The starting design was a 63-residue minibinder with two helices, modelled against the flagellar protein FliT from Clostridium.

Starting design: MSRRFKSREERLRELARRLAEIAIQLFQFYVIKQIASGEYTEEQVARRLSSPDLARELIELLR

Target, possibly a single domain of FliT: MLTLNKYLENFKDITVELTNKLKEEDYDAVDSLMEQRQNIIDNIDKLNYKKQDFTNICKELSLLEYNEELEKTIKEKRAVIKEELSKLVINKSANSSYNRKFYSNSVIFSKKI

Backbone model:
Amino acid sequence: MLTLNKYLENFKDITVELTNKLKEEDYDAVDSLMEQRQNIIDNIDKLNYKKQDFTNICKELSLLEYNEELEKTIKEKRAVIKEELSKLVINKSANSSYNRKFYSNSVIFSKKI
Amino acid sequence: MSRRFKSREERLRELARRLAEIAIQLFQFYVIKQIASGEYTEEQVARRLSSPDLARELIELLR
Repeated sequence: MLTLNKYLENFKDITVELTNKLKEEDYDAVDSLMEQRQNIIDNIDKLNYKKQDFTNICKELSLLEYNEELEKTIKEKRAVIKEELSKLVINKSANSSYNRKFYSNSVIFSKKI
Repeated sequence: MSRRFKSREERLRELARRLAEIAIQLFQFYVIKQIASGEYTEEQVARRLSSPDLARELIELLR
């Protein structure tokens, strides 16, 4: 069992590394980093900690800024993916009506509400 | 057993899925931080974070 401070330090390091791997387009490394981030989040949920301690450590480590940089990077990659997929669809004469198998994402959708 | 020589479209859709999962984790962490700090309500957090919308937008690319 690690301390809250140590978990949040590790969370920062993994967040920075994940952002760097996305920018380097090293997508093979991304799955492992995502698992490590989730594991840290789950372990923090098991800790008893004071809200003030959580807030102070997040500020000391600049975790919001690192999370914002990661989100910005994801938005940039989304824009690239959207554009590239649009080019592929146009070249295929808009055959999109045949793509139905990915609707299982509804589980993720329901947890956002 | 990995797939070799995935199409460009398939690789792009896989990337979109990975990004959506990251966006969900960002939202989970931000909610935990805001609740623990007492600084914002859940409603205020939802308005300030685009991560749930980002995850939804990325999932739409899987279509």

All structures were computed, and any gain, loss or preservation of binding was predicted rather than measured.

The binder's first helix made most of the interface. Its Leu12, Leu15, Leu19, Ile22 and Phe29 formed a hydrophobic stripe along the FliT helices, flanked by salt bridges and interrupted by hydrogen bonds from its Gln25. The second helix lay against the stretch from target Glu71 to Lys82.

## Variant 1: position 57

The replacement was glutamate 57 to aspartate, shortening a second-helix side chain that formed a salt bridge with target Arg78. The variant came out about level with the starting design in the prediction and was not kept. Aspartate still made the bridge, suggesting that the extra length was unnecessary.

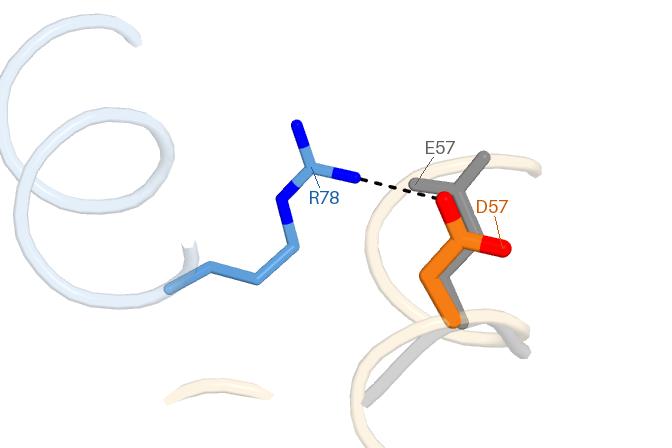
Glutamate 57 to aspartate beside target Arg78, with the old side chain gray, the new one orange and the target blue. These views use one predicted model apiece and draw its polar contacts as dashes; the text counts only contacts that most of the models share.

## Variant 2: position 19

Leucine 19 to phenylalanine enlarged a first-helix residue nestled against target Leu22, Ile74 and Lys77. In the prediction it came out behind the starting design. The binder could not be placed reliably, so the new contacts were unknown. A rigid aromatic ring may have been too bulky for a space that suited leucine.

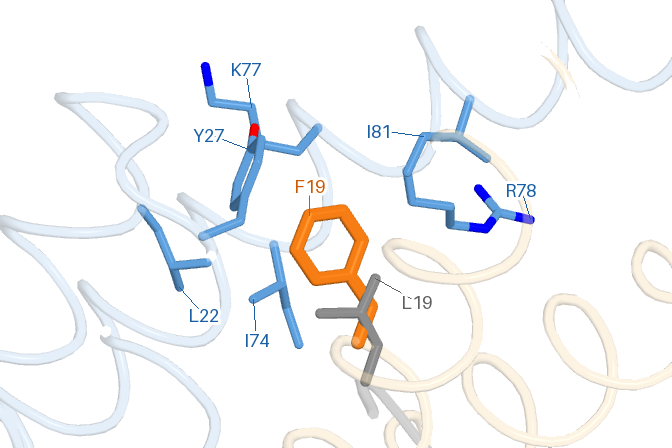
Leucine 19 to phenylalanine among target Leu22, Tyr27, Ile74, Lys77, Arg78 and Ile81.

## Variant 3: position 13

Arginine 13 to valine altered a first-helix residue that rested on target Leu85. The prediction was essentially unchanged, and arginine stayed. Valine made no consistent contact with FliT, so the original contact probably contributed little.

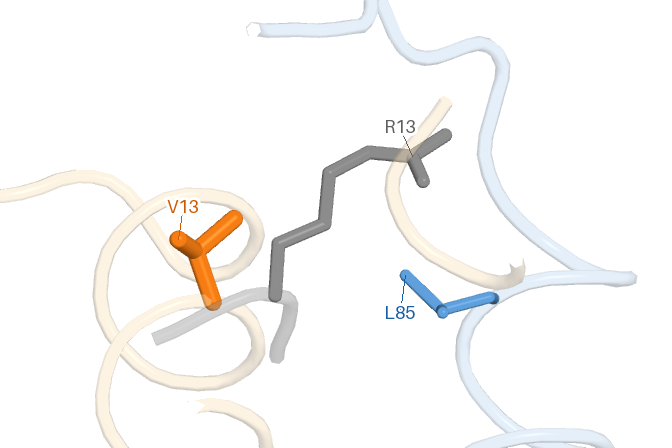
Arginine 13 to valine near target Leu85.

## Variant 4: position 54

On the second helix, leucine 54 to glutamate changed a side chain lying against target Ile74 and Lys75. This variant fell behind the starting design in the prediction and had no dependable placement. Although a lysine was close, the cost of burying a carboxylate against isoleucine likely outweighed any charge attraction.

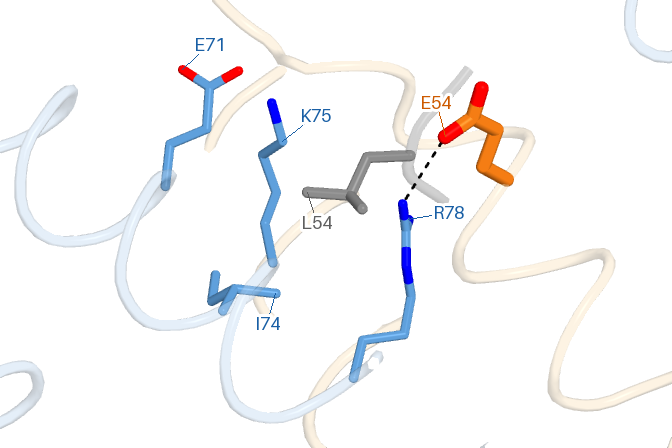
Leucine 54 to glutamate with target Glu71, Ile74, Lys75 and Arg78.

## Variant 5: positions 25, 32, 50 and 55

This variant combined glutamine 25 to aspartate, isoleucine 32 to lysine, serine 50 to arginine and alanine 55 to tryptophan. The glutamine had hydrogen-bonded to target Arg37, Gln38 and the Met34 backbone. The isoleucine had touched target Phe54, the serine had hydrogen-bonded to target Glu71 and Lys75, and the alanine had no regular partner.

The combination came out behind the starting design in the prediction. Its position on FliT was uncertain, and no single replacement could be blamed. Plausible costs were that aspartate cannot donate a hydrogen bond as glutamine does, and that lysine brought charge to a hydrophobic contact.

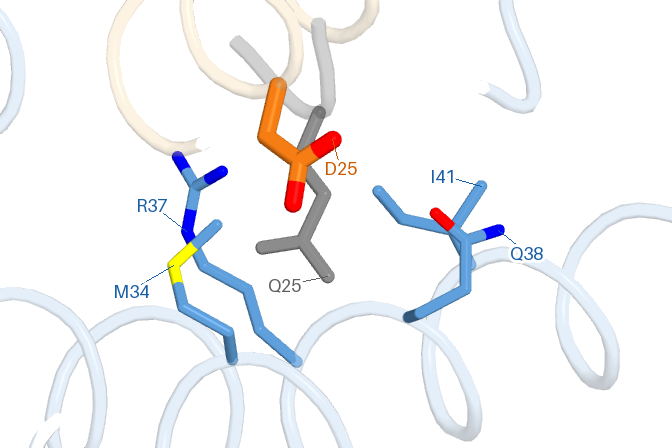
Glutamine 25 to aspartate with target Met34, Arg37, Gln38 and Ile41.

## Variant 6: position 33

Lysine 33 to glutamate reversed a charge late in the first helix, where lysine lay across target Phe54, Cys58 and Leu64. The variant came out far ahead in the prediction and became the best design so far.

Glutamate still touched target Phe54 and Leu64 but formed no salt bridge, while binder Leu26 lost target Leu70 and binder Ser37 loosened from target Thr55. These contacts did not explain the gain. A more favorable local charge balance was one possibility.

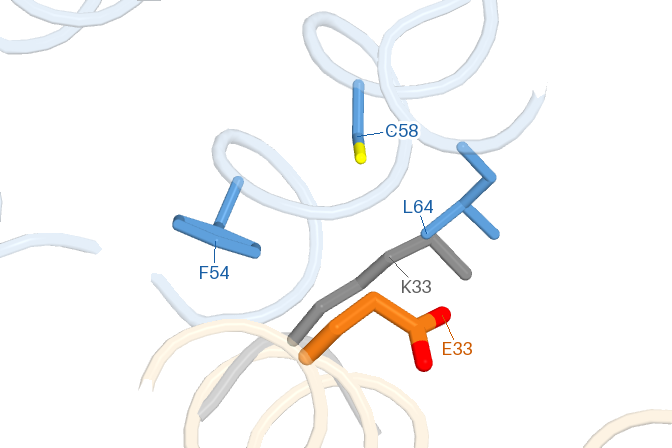
Lysine 33 to glutamate beside target Phe54, Cys58 and Leu64.

## Variant 7: position 21

Glutamate 21 to isoleucine made a first-helix neighbor of target Met34 hydrophobic. The prediction put it roughly even with the best design so far, and it was set aside. Isoleucine touched the same methionine, and added packing elsewhere, including binder Leu61 against target Leu85, brought no clear benefit. The site seemed to accept either kind of side chain.

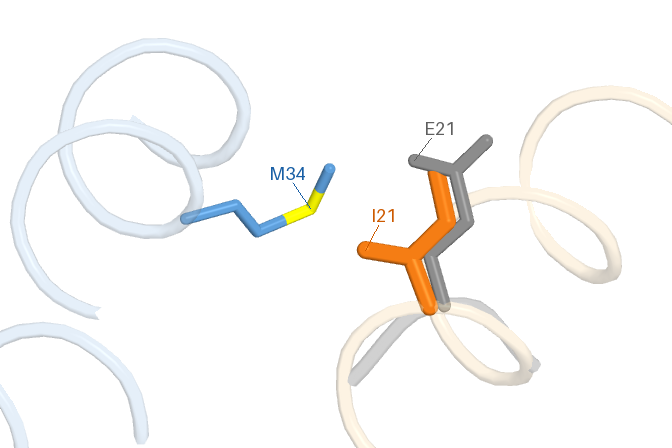
Glutamate 21 to isoleucine next to target Met34.

## Variant 8: positions 8, 9, 36 and 63

The replacements were arginine 8 to lysine, glutamate 9 to methionine, alanine 36 to tyrosine and arginine 63 to aspartate. Binder Arg8 had paired with target Glu84, and the glutamate by now only grazed target Leu85, Leu88 and Lys92. The alanine sat against target Lys51 and Phe54, while the terminal arginine had no lasting contact.

Together they came out far behind the best design so far in the prediction. Lysine kept the salt bridge, methionine reached target Leu88, and tyrosine added a hydrogen bond to target Tyr49. However, the binder shifted, and its second helix lost hydrogen bonds to target Glu71 and Lys75. The bulky tyrosine may have displaced it, though that replacement was never tried alone.

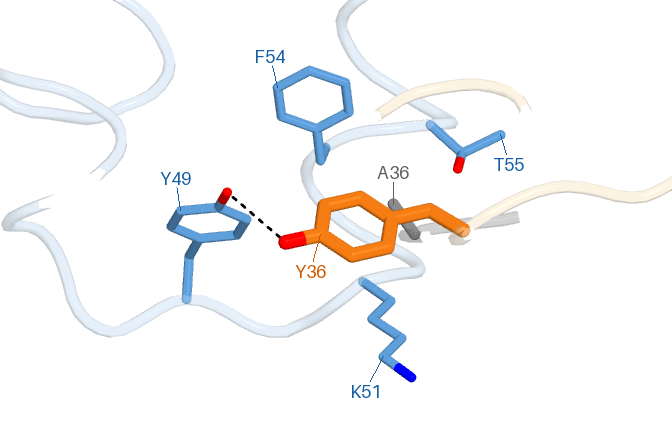
Alanine 36 to tyrosine among target Tyr49, Lys51, Phe54 and Thr55.

## Variant 9: position 57

Glutamate 57 to glycine removed the side chain that leaned on target Arg78 and paired with its charge. The variant was neither clearly ahead nor behind in the prediction, so glutamate remained. Glycine's backbone hydrogen-bonded to the same arginine, which may have compensated, or the salt bridge may simply have mattered little.

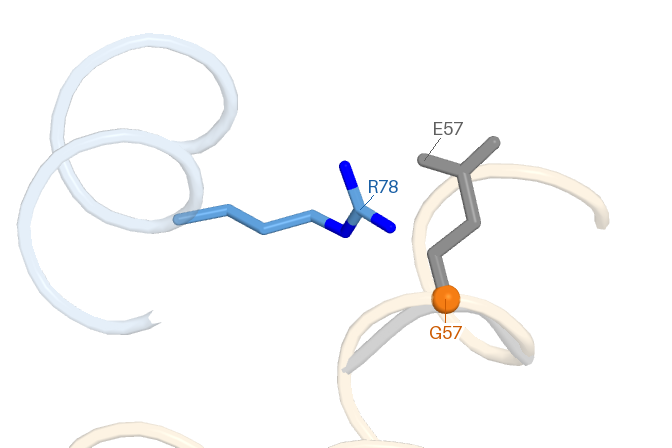
Glutamate 57 to glycine beside target Arg78.

## Variant 10: positions 9, 21, 50 and 57

Glutamate 9 to lysine was combined with glutamate 21 to isoleucine, serine 50 to arginine and glutamate 57 to glutamine. In that order, the old residues had skimmed the area around target Leu88, touched target Met34, hydrogen-bonded to target Glu71 and Lys75, and bridged to target Arg78.

The prediction placed this variant far ahead, and all four replacements joined binder Glu33 in the best design so far. The new arginine formed a salt bridge with target Glu71, which also gained a hydrogen bond from binder Tyr30. Glutamine hydrogen-bonded to target Arg78, isoleucine stayed on target Met34, and lysine hardly met FliT.

Better pairing around target Glu71 was a plausible contributor, as was the binder's more positive charge. Isoleucine 21 alone had made little difference, and the other replacements were not isolated.

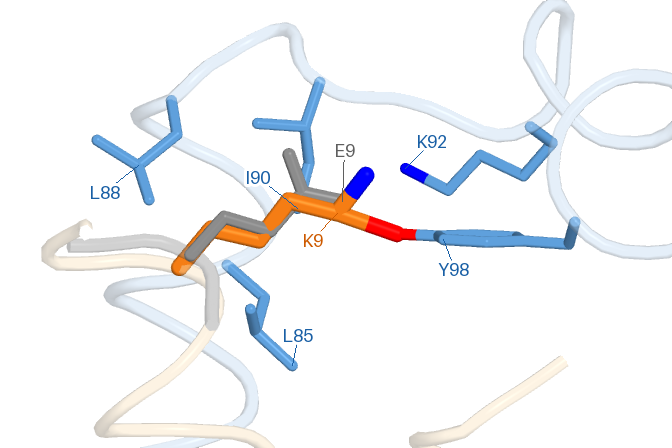
Glutamate 9 to lysine with target Leu85, Leu88, Ile90, Lys92 and Tyr98.

## Variant 11: position 37

Serine 37 to alanine removed a hydroxyl near the end of the first helix, at a faint contact with target Thr55. It came out behind the best design so far in the prediction. Alanine touched the threonine just as lightly, but binder Tyr30 lost its hydrogen bond to target Glu71 and binder Arg47 its salt bridge to target Glu68. The effect was probably indirect, since the local contact offered no explanation.

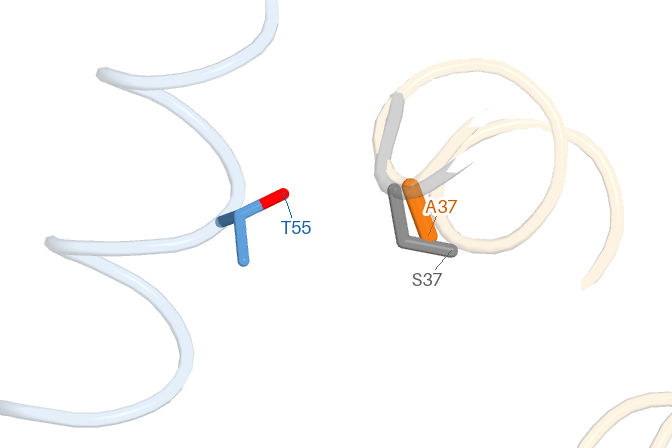
Serine 37 to alanine near target Thr55.

## Variant 12: positions 16, 29, 35 and 57

This variant carried alanine 16 to tyrosine, phenylalanine 29 to glutamine, isoleucine 35 to glutamate and glutamine 57 to tryptophan. The phenylalanine had filled a pocket of target Phe11, Phe54, Cys58, Leu63 and Leu64. The alanine and isoleucine had brushed target Ile81 and Lys51 respectively, and the glutamine had hydrogen-bonded to target Arg78.

In the prediction the set fell far behind the best design so far, with no trustworthy arrangement of the complex. Putting a polar amide into the hydrophobic pocket was a likely cost, although crowding by the new aromatic rings could also have contributed.

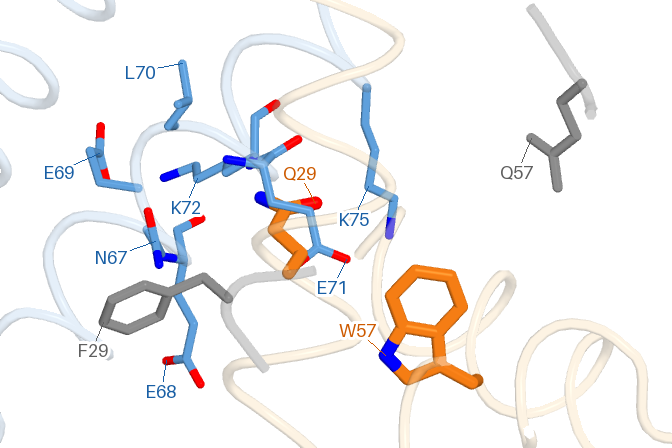
Phenylalanine 29 to glutamine and glutamine 57 to tryptophan, overlaid on the earlier design's pose, with target Asn67 through Lys72 and Lys75.

## Variant 13: position 18

Arginine 18 to leucine changed a first-helix residue that lay on target Met34 and formed a salt bridge with target Asp31. The prediction left it behind the best design so far. Leucine packed against target Val30 and Met34, but the bridge disappeared, as did the hydrogen bond from binder Tyr30 to target Glu71. Hydrophobic contact apparently could not substitute for the charge pair.

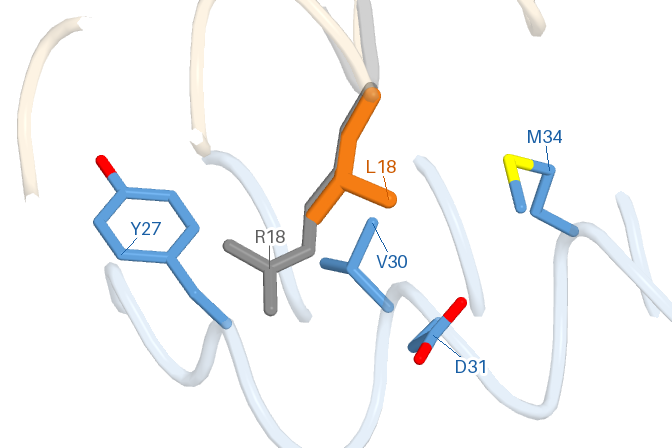
Arginine 18 to leucine with target Tyr27, Val30, Asp31 and Met34.

## Variant 14: position 20

Alanine 20 to glycine removed a methyl group in the middle of the first helix that had no consistent contact with FliT. The variant came out far behind the best design so far in the prediction. Glycine had no partner either, yet binder Leu19 lost target Leu22, and binder Tyr30 lost target Asn67 and Glu71. Glycine favors helices much less than alanine does, so it probably loosened the helix carrying these residues.

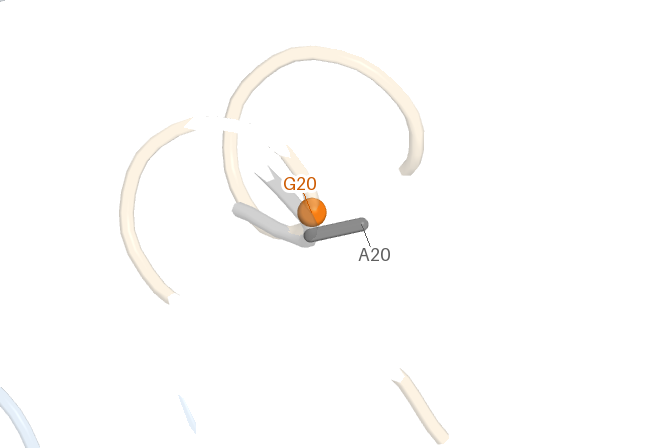
Alanine 20 to glycine, with no target residue near enough to be drawn.

## Variant 15: positions 26, 33, 37 and 47

Leucine 26 to glutamine came with glutamate 33 to alanine, serine 37 to alanine and arginine 47 to alanine. The leucine had rested on target Asn67 and Glu71, the glutamate on target Phe54 and Leu64, and the serine lightly on target Thr55. The arginine had touched target Leu64 and paired with target Glu68.

The prediction put the combination far behind the best design so far. Glutamine found hydrogen bonds to target Arg37 and the Asn67 backbone, but binder Ala33 retained only target Phe54, and binder Ala47 no longer engaged FliT. The lost packing and salt bridge may have outweighed the new bonds, and the replacement at position 37 had already been unfavorable alone.

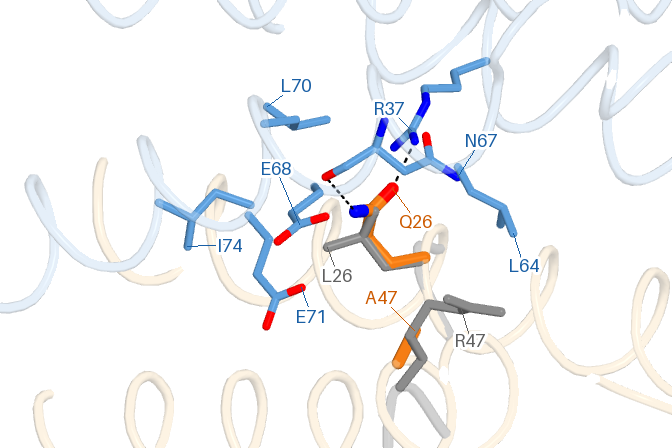
Leucine 26 to glutamine and arginine 47 to alanine, with target residues including Arg37, Leu64, Asn67, Glu68 and Glu71.

## Variant 16: positions 13, 33, 54 and 63

The replacements were arginine 13 to isoleucine, glutamate 33 to lysine, leucine 54 to methionine and arginine 63 to tryptophan. Neither arginine had a stable partner on FliT. The glutamate had touched target Phe54 and Leu64, and the leucine target Ile74 and Lys75.

This variant came out far behind the best design so far in the prediction. The binder moved, methionine made no sustained contact, lysine kept only target Leu64, and tryptophan scarcely reached target Arg78. Undoing the earlier gain at position 33 and losing the packing at position 54 were both likely costs, but their shares could not be separated.

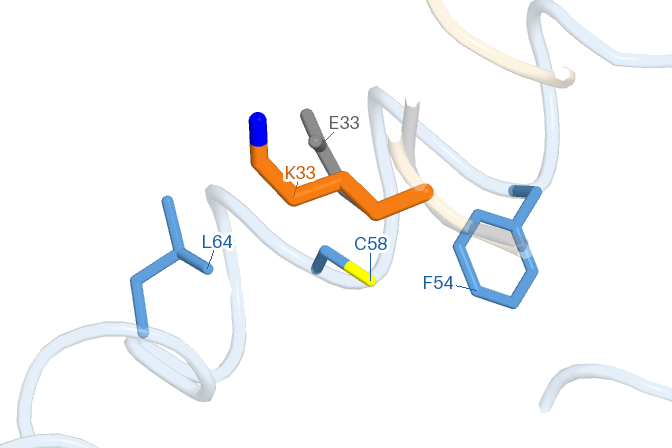
Glutamate 33 to lysine beside target Phe54, Cys58 and Leu64.

## The best design and what FliT favors

Variant 10 was the best overall, far ahead of the starting design in the prediction and with a confidently modelled interface. It differed from the start by Lys9, Ile21, Glu33, Arg50 and Gln57.

Final design: MSRRFKSRKERLRELARRLAIIAIQLFQFYVIEQIASGEYTEEQVARRLRSPDLARQLIELLR

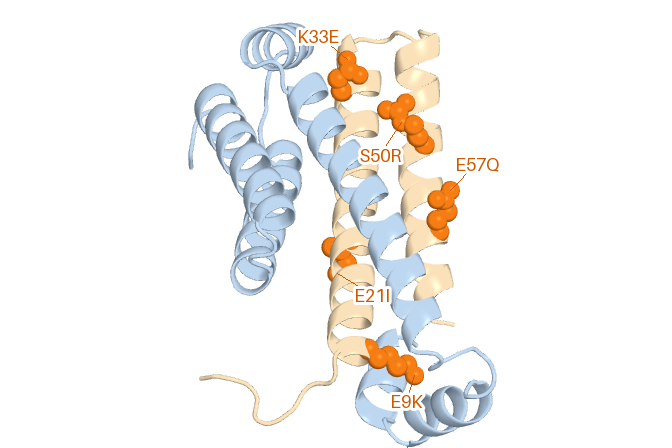
The final complex, with FliT pale blue, the binder pale orange and the side chains that differ from the start as orange spheres.

The predictions favored a firm first helix with aliphatic side chains at binder positions 12, 15, 19 and 22 and phenylalanine in the pocket at 29, supported by leucines at 54, 58 and 61. Around this core, the best design had a hydrogen-bonding glutamine at 25 and arginines at 8, 18, 47 and 50, facing target Glu84, Asp31, Glu68 and Glu71 respectively. Glutamate was strongly preferred to lysine at binder position 33, and serine did better than alanine at 37. Positions 13, 21 and 57 tolerated the single replacements tried.

The predictions argued against phenylalanine at binder position 19, a negative charge at 54, trading the salt bridge at 18 for hydrophobic contact, and glycine in the middle of the first helix, even where it did not touch FliT.